Minibinder mutants against a Burkholderiales lipoprotein

The target was a protein from Burkholderiales containing an ABC-type transport auxiliary lipoprotein component domain. The site lay mostly on its beta strands and an adjoining loop, where hydrophobic side chains and an accessible stretch of backbone sat among charged residues.

Target sequence: MTTRLCLSLGAALALAACSALPDKPTRPVAYDFGSSVSAVVSAQTVTAQAPIALGDIETAGVSDTAAVSYRLQYSDAQQLRPYAMARWTLPPAQLVRQRVREVLAERRPIVDVDDLLAQQRTEGRRPRLLRLQLEEFSQVFASPGQSEGVLRLRATLVENTPLGDSFVGQRLFAVRQPAASADAAGGVQALAAATDAAAAQIDAWLVQLAPTGMVKP

Starting minibinder, 68 residues: GARVVASRATRNEAFRAFGRHAREFERREGESARGRFRWRRERDRRTGRIRYNVYQFDNPAAFARAAQ

Folding the sequences together gives this model.
């Protein structure tokens, strides 16, 4: 009587232990910047500008992985952490380059640097080269519930001349955007918005640096 | 004249030095570095190796004068 009851309790506990096994691994959520809304609005007002060659983007202090990164400024400001369950669809530098290209293309043709090097001899003059360096791209928490997407993007504009590529200008675009939530989705939203803002600022900067003149011969 | 202020084995390294020198010039002098810095891909005559050289120019008007 007692022996069979003890065996039944033992079997029940064993079954409960098996049901406590870890669930299947879940896949991280994959993020990008979403569709560009600003491209639709800009198409109606564009005055064509001279082409720009867009160079490769470099990273400096930003991981070349697809990790969505965050920083707890209030506790460990020197530690950059990945979200376990969130990934970018591409390395951040590539997503930033794609979005910057999309925004800039509304006002002027954007050419690939490889095409420039191989194909531009017949025009007499090459497009100005824009090079980008991504220096910061993370969600920064000032407190457990308050964070921003932080982007630092350094742009350098050069002009091709017979004597080599001449410096035109360099500017750091430092953008902070509030995150709507204290999680990866909020960080992604904020970083995408920061990228859009930086791209618009680069566009305005290129307008300021554009050659002046009435008519090209 | 012009003087070499950096020489690098790769384009990306030279471009970083180019931007750094121009930025440091603007900070130090409080004026634009436009026309002050260039970079070129050149073959070193002594070694035959490709170098990416960054030049600083004493007289930026030399490039502006090409536009006449």

All structures and changes in binding described here were computed, not measured. In the starting model, the binder's first helix lay across target R131, V158 and F167, its second strand paired with the backbone of target D165 and F167, and the loop before that strand touched target F167 and V168. Each mutation was made in the binder, on the current lead, beginning with the starting design.

The G19Y mutant was expected to bind less well than the starting design. Binder G19, in the first helix, only grazed target Q170, and with tyrosine there the complex could not be modelled with confidence. The helix probably lay too close to the target to admit a ring.

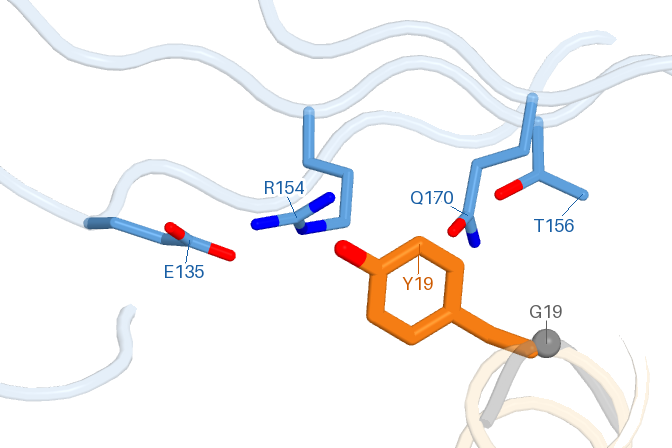
G19Y laid onto the earlier pose near target E135, R154, T156 and Q170, with the old side chain gray, the new one orange and target residues blue. Here and below, any dashes link polar atoms that lie close in one sampled model; only those that persist from model to model count as bonds in the text.

With W39V, the binder was predicted to grip the target far better, and this mutant became the current lead. The tryptophan, in the second strand, had rested against target D165 while making a backbone hydrogen bond to it. Valine kept only the bond. Binder F15 now reached target D165 and binder R38 hydrogen-bonded to target S166, although some contacts went, including the backbone bond from binder G35 to target F167. A compact, beta-branched residue suits a strand, and it may have let the two surfaces settle together.

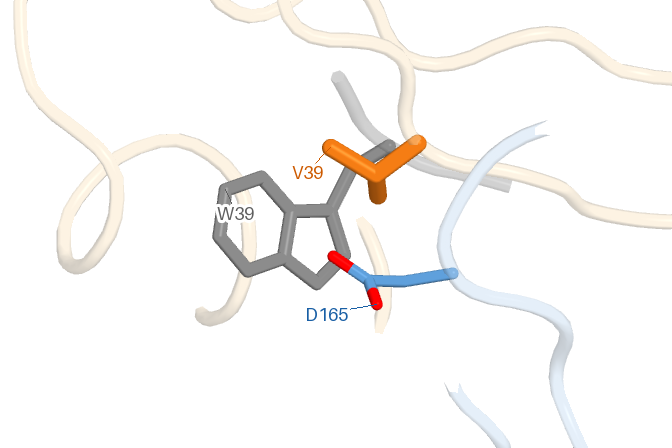
W39V beside target D165.

The predicted effect of N12R on binding was detrimental. Asparagine, in the first helix, had hydrogen-bonded to target R131, whereas arginine lost that bond and leaned on target E58. An amide can accept a hydrogen bond from an arginine, and a second positive charge was presumably a poor exchange for it.

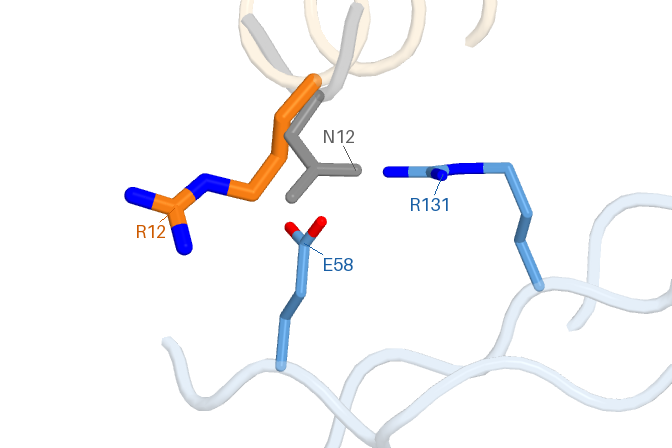
N12R with target E58 and R131.

R34K probably impaired binding severely. The loop arginine had lain against target V168, despite the like charge of target R128 nearby, while lysine barely reached target F167 and V168. Since the charge was conserved, the loss suggested a need for arginine's length or its flat guanidinium group.

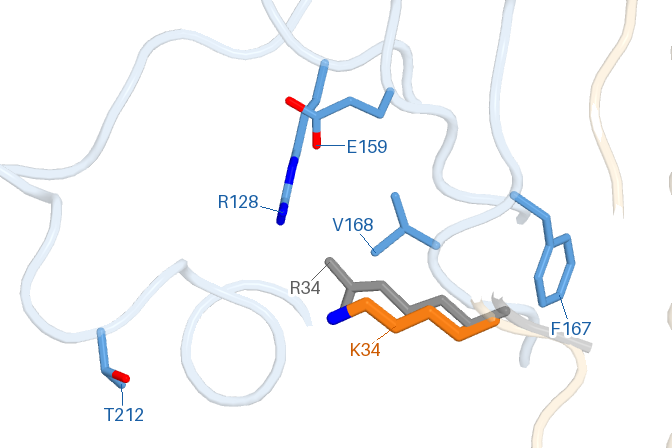
R34K among target R128, E159, F167 and V168.

For A22L, binding was expected to fall far below that of the current lead. The alanine, in the first helix, sat against the ring of target F167, and the leucine mutant could not be placed reliably. There was likely room for a methyl group and little more.

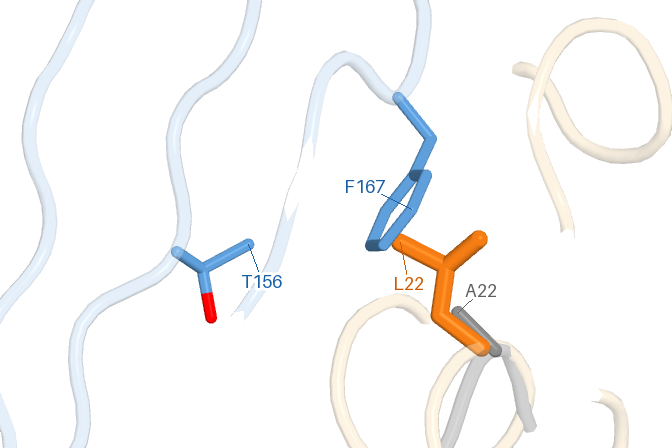
A22L laid onto the earlier pose, with target T156 and F167.

Carrying R34D, the binder held the target far worse in the prediction, and no dependable complex emerged. An acid might have seemed a better neighbor for target R128, but aspartate is much shorter than arginine and presumably could not replace its packing on target V168. As with lysine, shape appeared to matter more than charge.

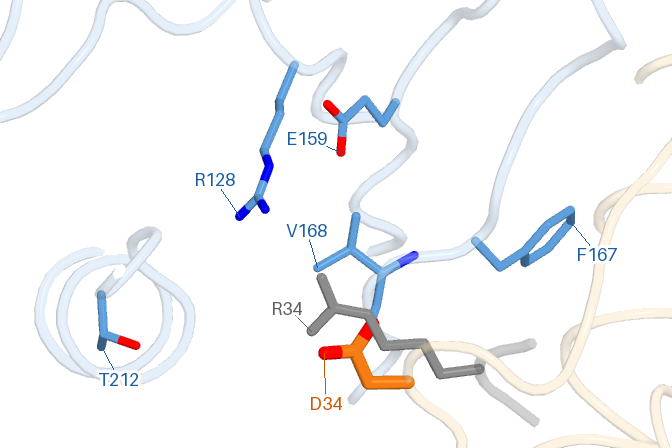
R34D among target R128, E159, F167 and V168.

The computed effect of F15A was strongly unfavorable. From the first helix, the phenylalanine had covered target L129, R131, V158 and D165, and with alanine the binder's position became uncertain. Removing the ring probably left a hollow in the middle of the interface.

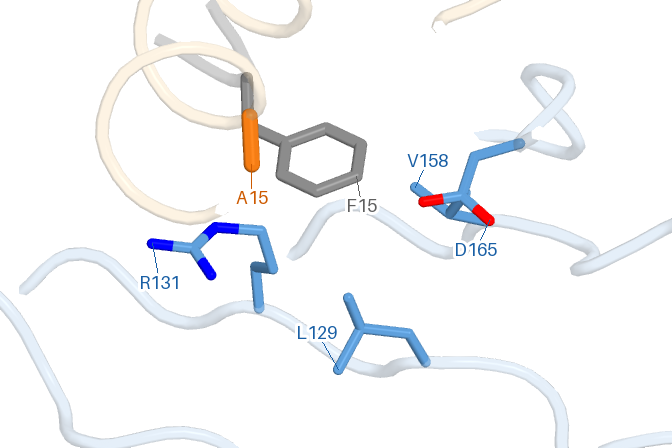
F15A facing target L129, R131, V158 and D165.

A67L made no appreciable difference to predicted binding and was not kept. Alanine, in the second helix, had just brushed target L163. Leucine packed against it, as binder R40 now did too, but added contact with this target loop seemed to be worth little.

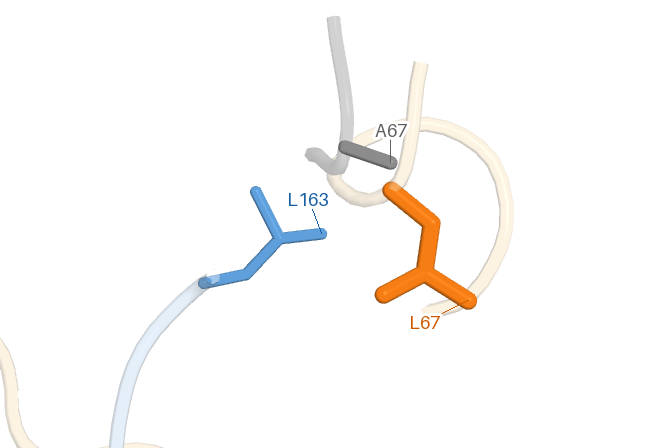
A67L next to target L163.

Once F15L was introduced, binding was expected to increase, and the current lead now carried both W39V and F15L. Leucine retained the packing on target R131, V158 and D165 but let go of target L129. Binder R34 gained contact with target F167, while the hydrogen bonds from binder F37 to target F167 and from binder R38 to target S166 disappeared. These contacts did not readily explain the gain, though leucine may simply have fitted the space more comfortably.

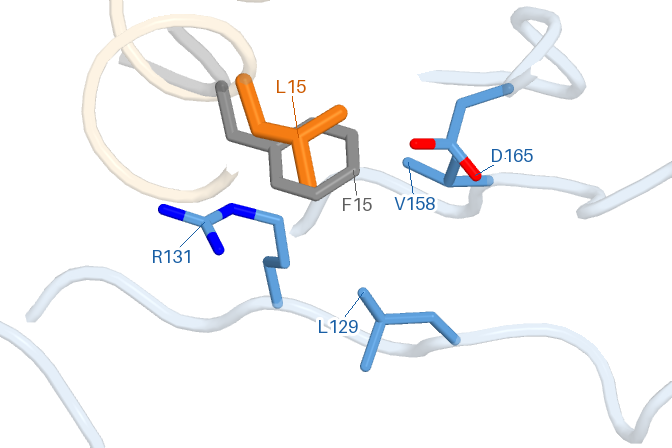
F15L facing target L129, R131, V158 and D165.

With A33T, the modelled grip was far weaker. This loop alanine had rested on target F167, and threonine left no trustworthy binding mode. Its branched side chain may have crowded the ring or distorted the loop.

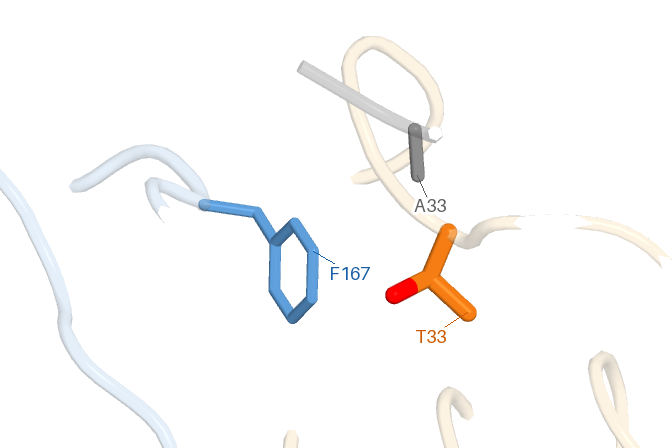
A33T beside target F167.

The effect of E26K on predicted binding was severely detrimental. In the current lead this first-helix glutamate lay against target F167, and the lysine mutant could not be confidently positioned. No salt bridge to the target was at stake, so the charge reversal may instead have unsettled the arginine-rich binder itself.

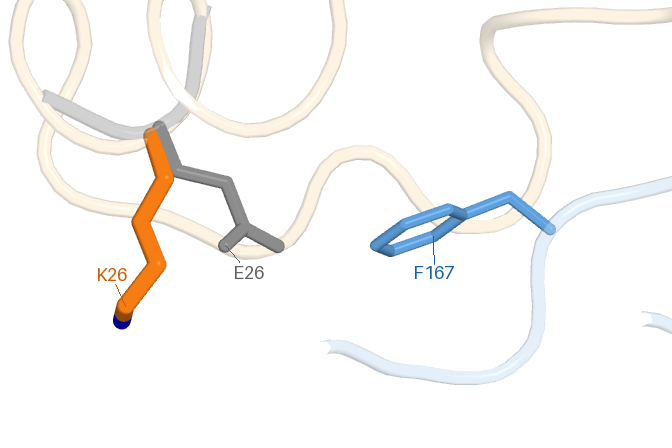
E26K laid onto the earlier pose, with target F167.

E26V was also predicted to impair binding, though less severely. Valine made no lasting contact with the target, and binder R34 came away from target F167 as well. A short neutral residue apparently forfeited what glutamate offered without incurring the further cost of an opposite charge.

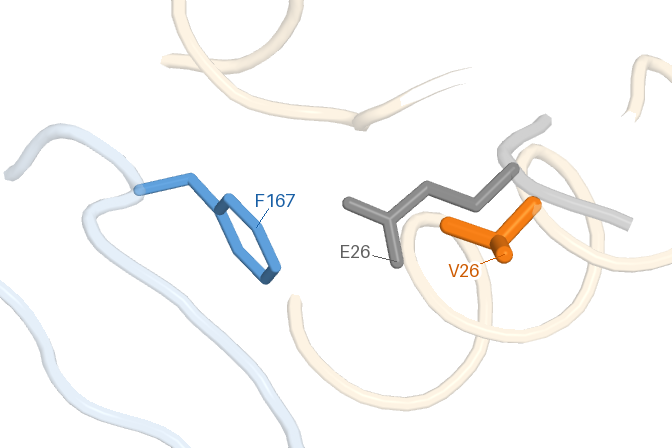
E26V with target F167.

The F18M mutant was expected to bind better than the current lead and took its place. Methionine, in the first helix, preserved the packing on target V158 and F167 and gave up that on target S166. The hydrogen bonds from binder F37 to the target F167 backbone and from binder R38 to target S166 returned, while binder E26 and R34 left target F167. A flexible chain plausibly covered the same hydrophobic patch while allowing the strands to pair more closely.

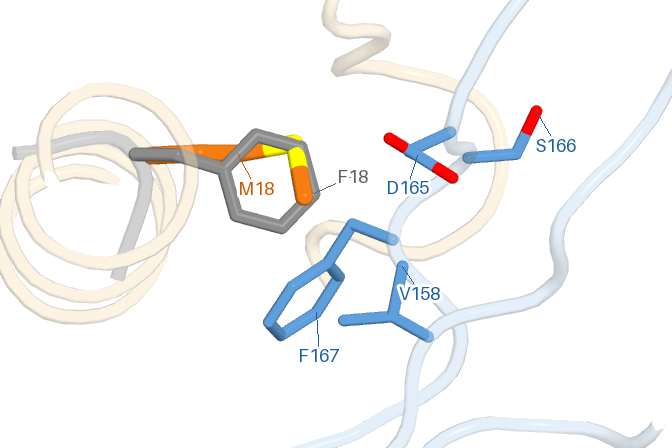
F18M among target V158, D165, S166 and F167.

With G19W, the binder was predicted to hold on far less well. Where glycine had scarcely touched target Q170, tryptophan made a backbone hydrogen bond to it and packed on target R131 and T156. The added contacts did not account for the loss. As with tyrosine, bulk here probably disturbed the seating of the helix.

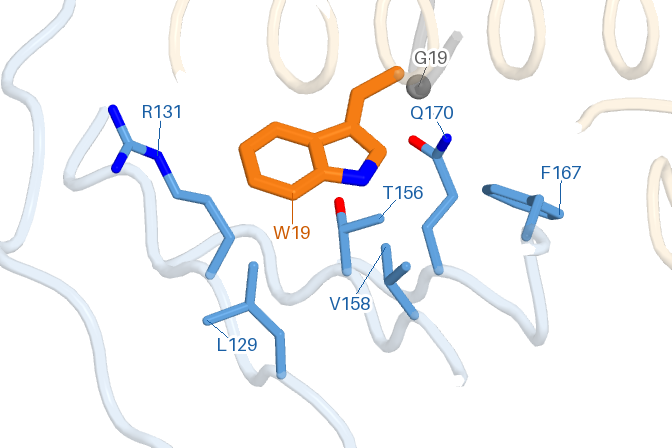
G19W with target residues including R131, T156 and Q170.

The computed effect of A67S was neutral, and the current lead stood. Serine, like alanine, only skimmed target L163. Together with the leucine result, this suggested a tolerant position at the rim of the interface.

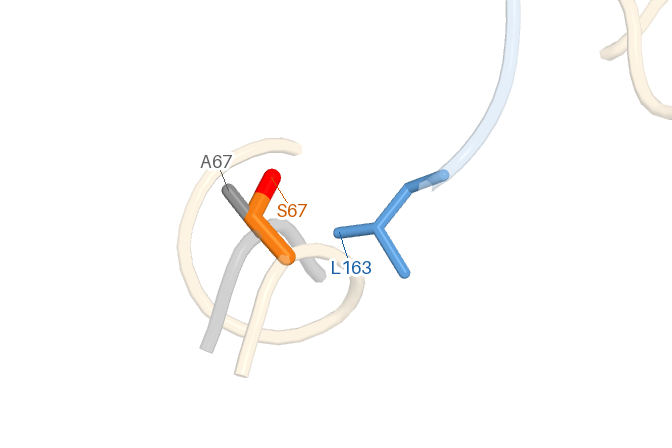
A67S next to target L163.

R40I was predicted to weaken binding greatly. The arginine, in the second strand, made only glancing contact with target L163, yet the isoleucine mutant gave no reliable complex. Direct contacts could not explain this, and the arginine may have mattered to the binder's own structure.

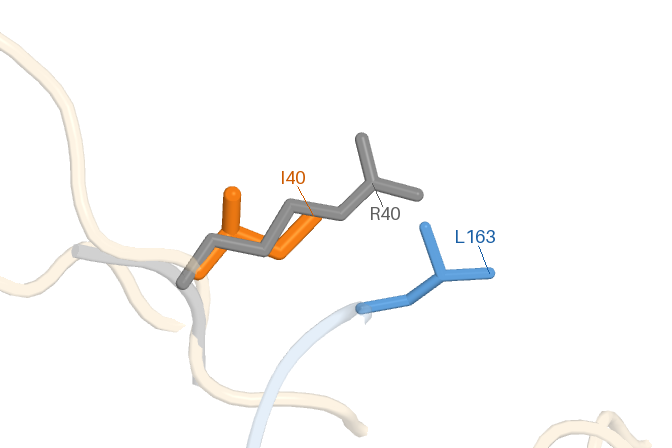
R40I laid onto the earlier pose, with target L163.

For A33V, binding was expected to drop sharply relative to the current lead. Valine still touched target F167, as alanine had. Because the similarly shaped threonine had also fared badly, size or branching was a likelier cause than polarity.

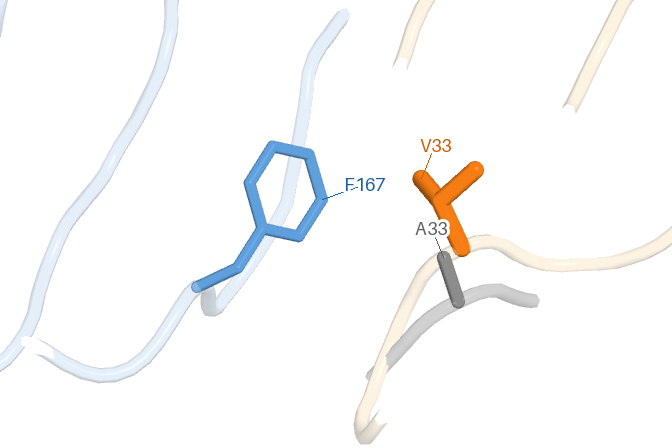
A33V beside target F167.

The best design overall combined W39V, F15L and F18M. It was predicted to bind far better than the start, with a confidently modelled interface.

Final sequence: GARVVASRATRNEALRAMGRHAREFERREGESARGRFRVRRERDRRTGRIRYNVYQFDNPAAFARAAQ

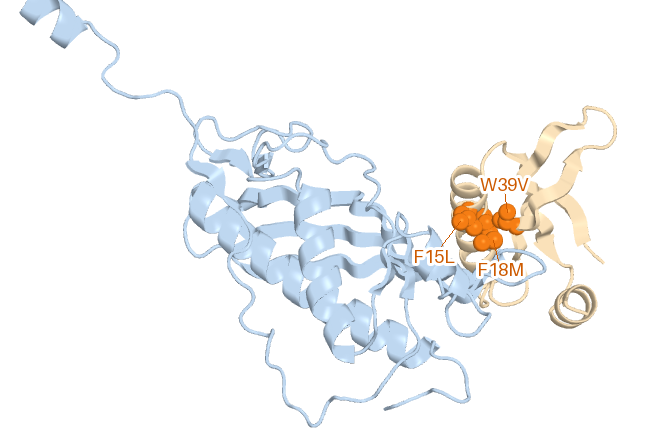
The whole final complex, with the target pale blue, the binder pale orange and the side chains changed by F15L, F18M and W39V as orange spheres.

The predictions favored a binder that covered target V158 and F167 with a helix and paired a strand with the backbone of target D165 and F167. On the helix, medium-sized hydrophobic residues, L15 and M18, did better than phenylalanine, although alanine at 15 was too little. On the strand, binder F37 and V39 supplied the backbone bonds, with valine much preferred to tryptophan at 39. Binder G19, A22 and A33 were best left small, since every enlargement tried there lowered predicted binding.

Around that core, the models favored keeping binder N12 as a hydrogen-bond partner for target R131, along with glutamate at binder position 26 and arginine at 34 and 40, even where direct contact was sparse. Salt bridges from binder R11 to target D165 and from binder R16 to target E58 were present but untested, and binder position 67 was indifferent to the changes tried. The things to avoid were bulk where the binder ran close to the target, loss of those supporting polar side chains, and the assumption that more contact would mean tighter predicted binding.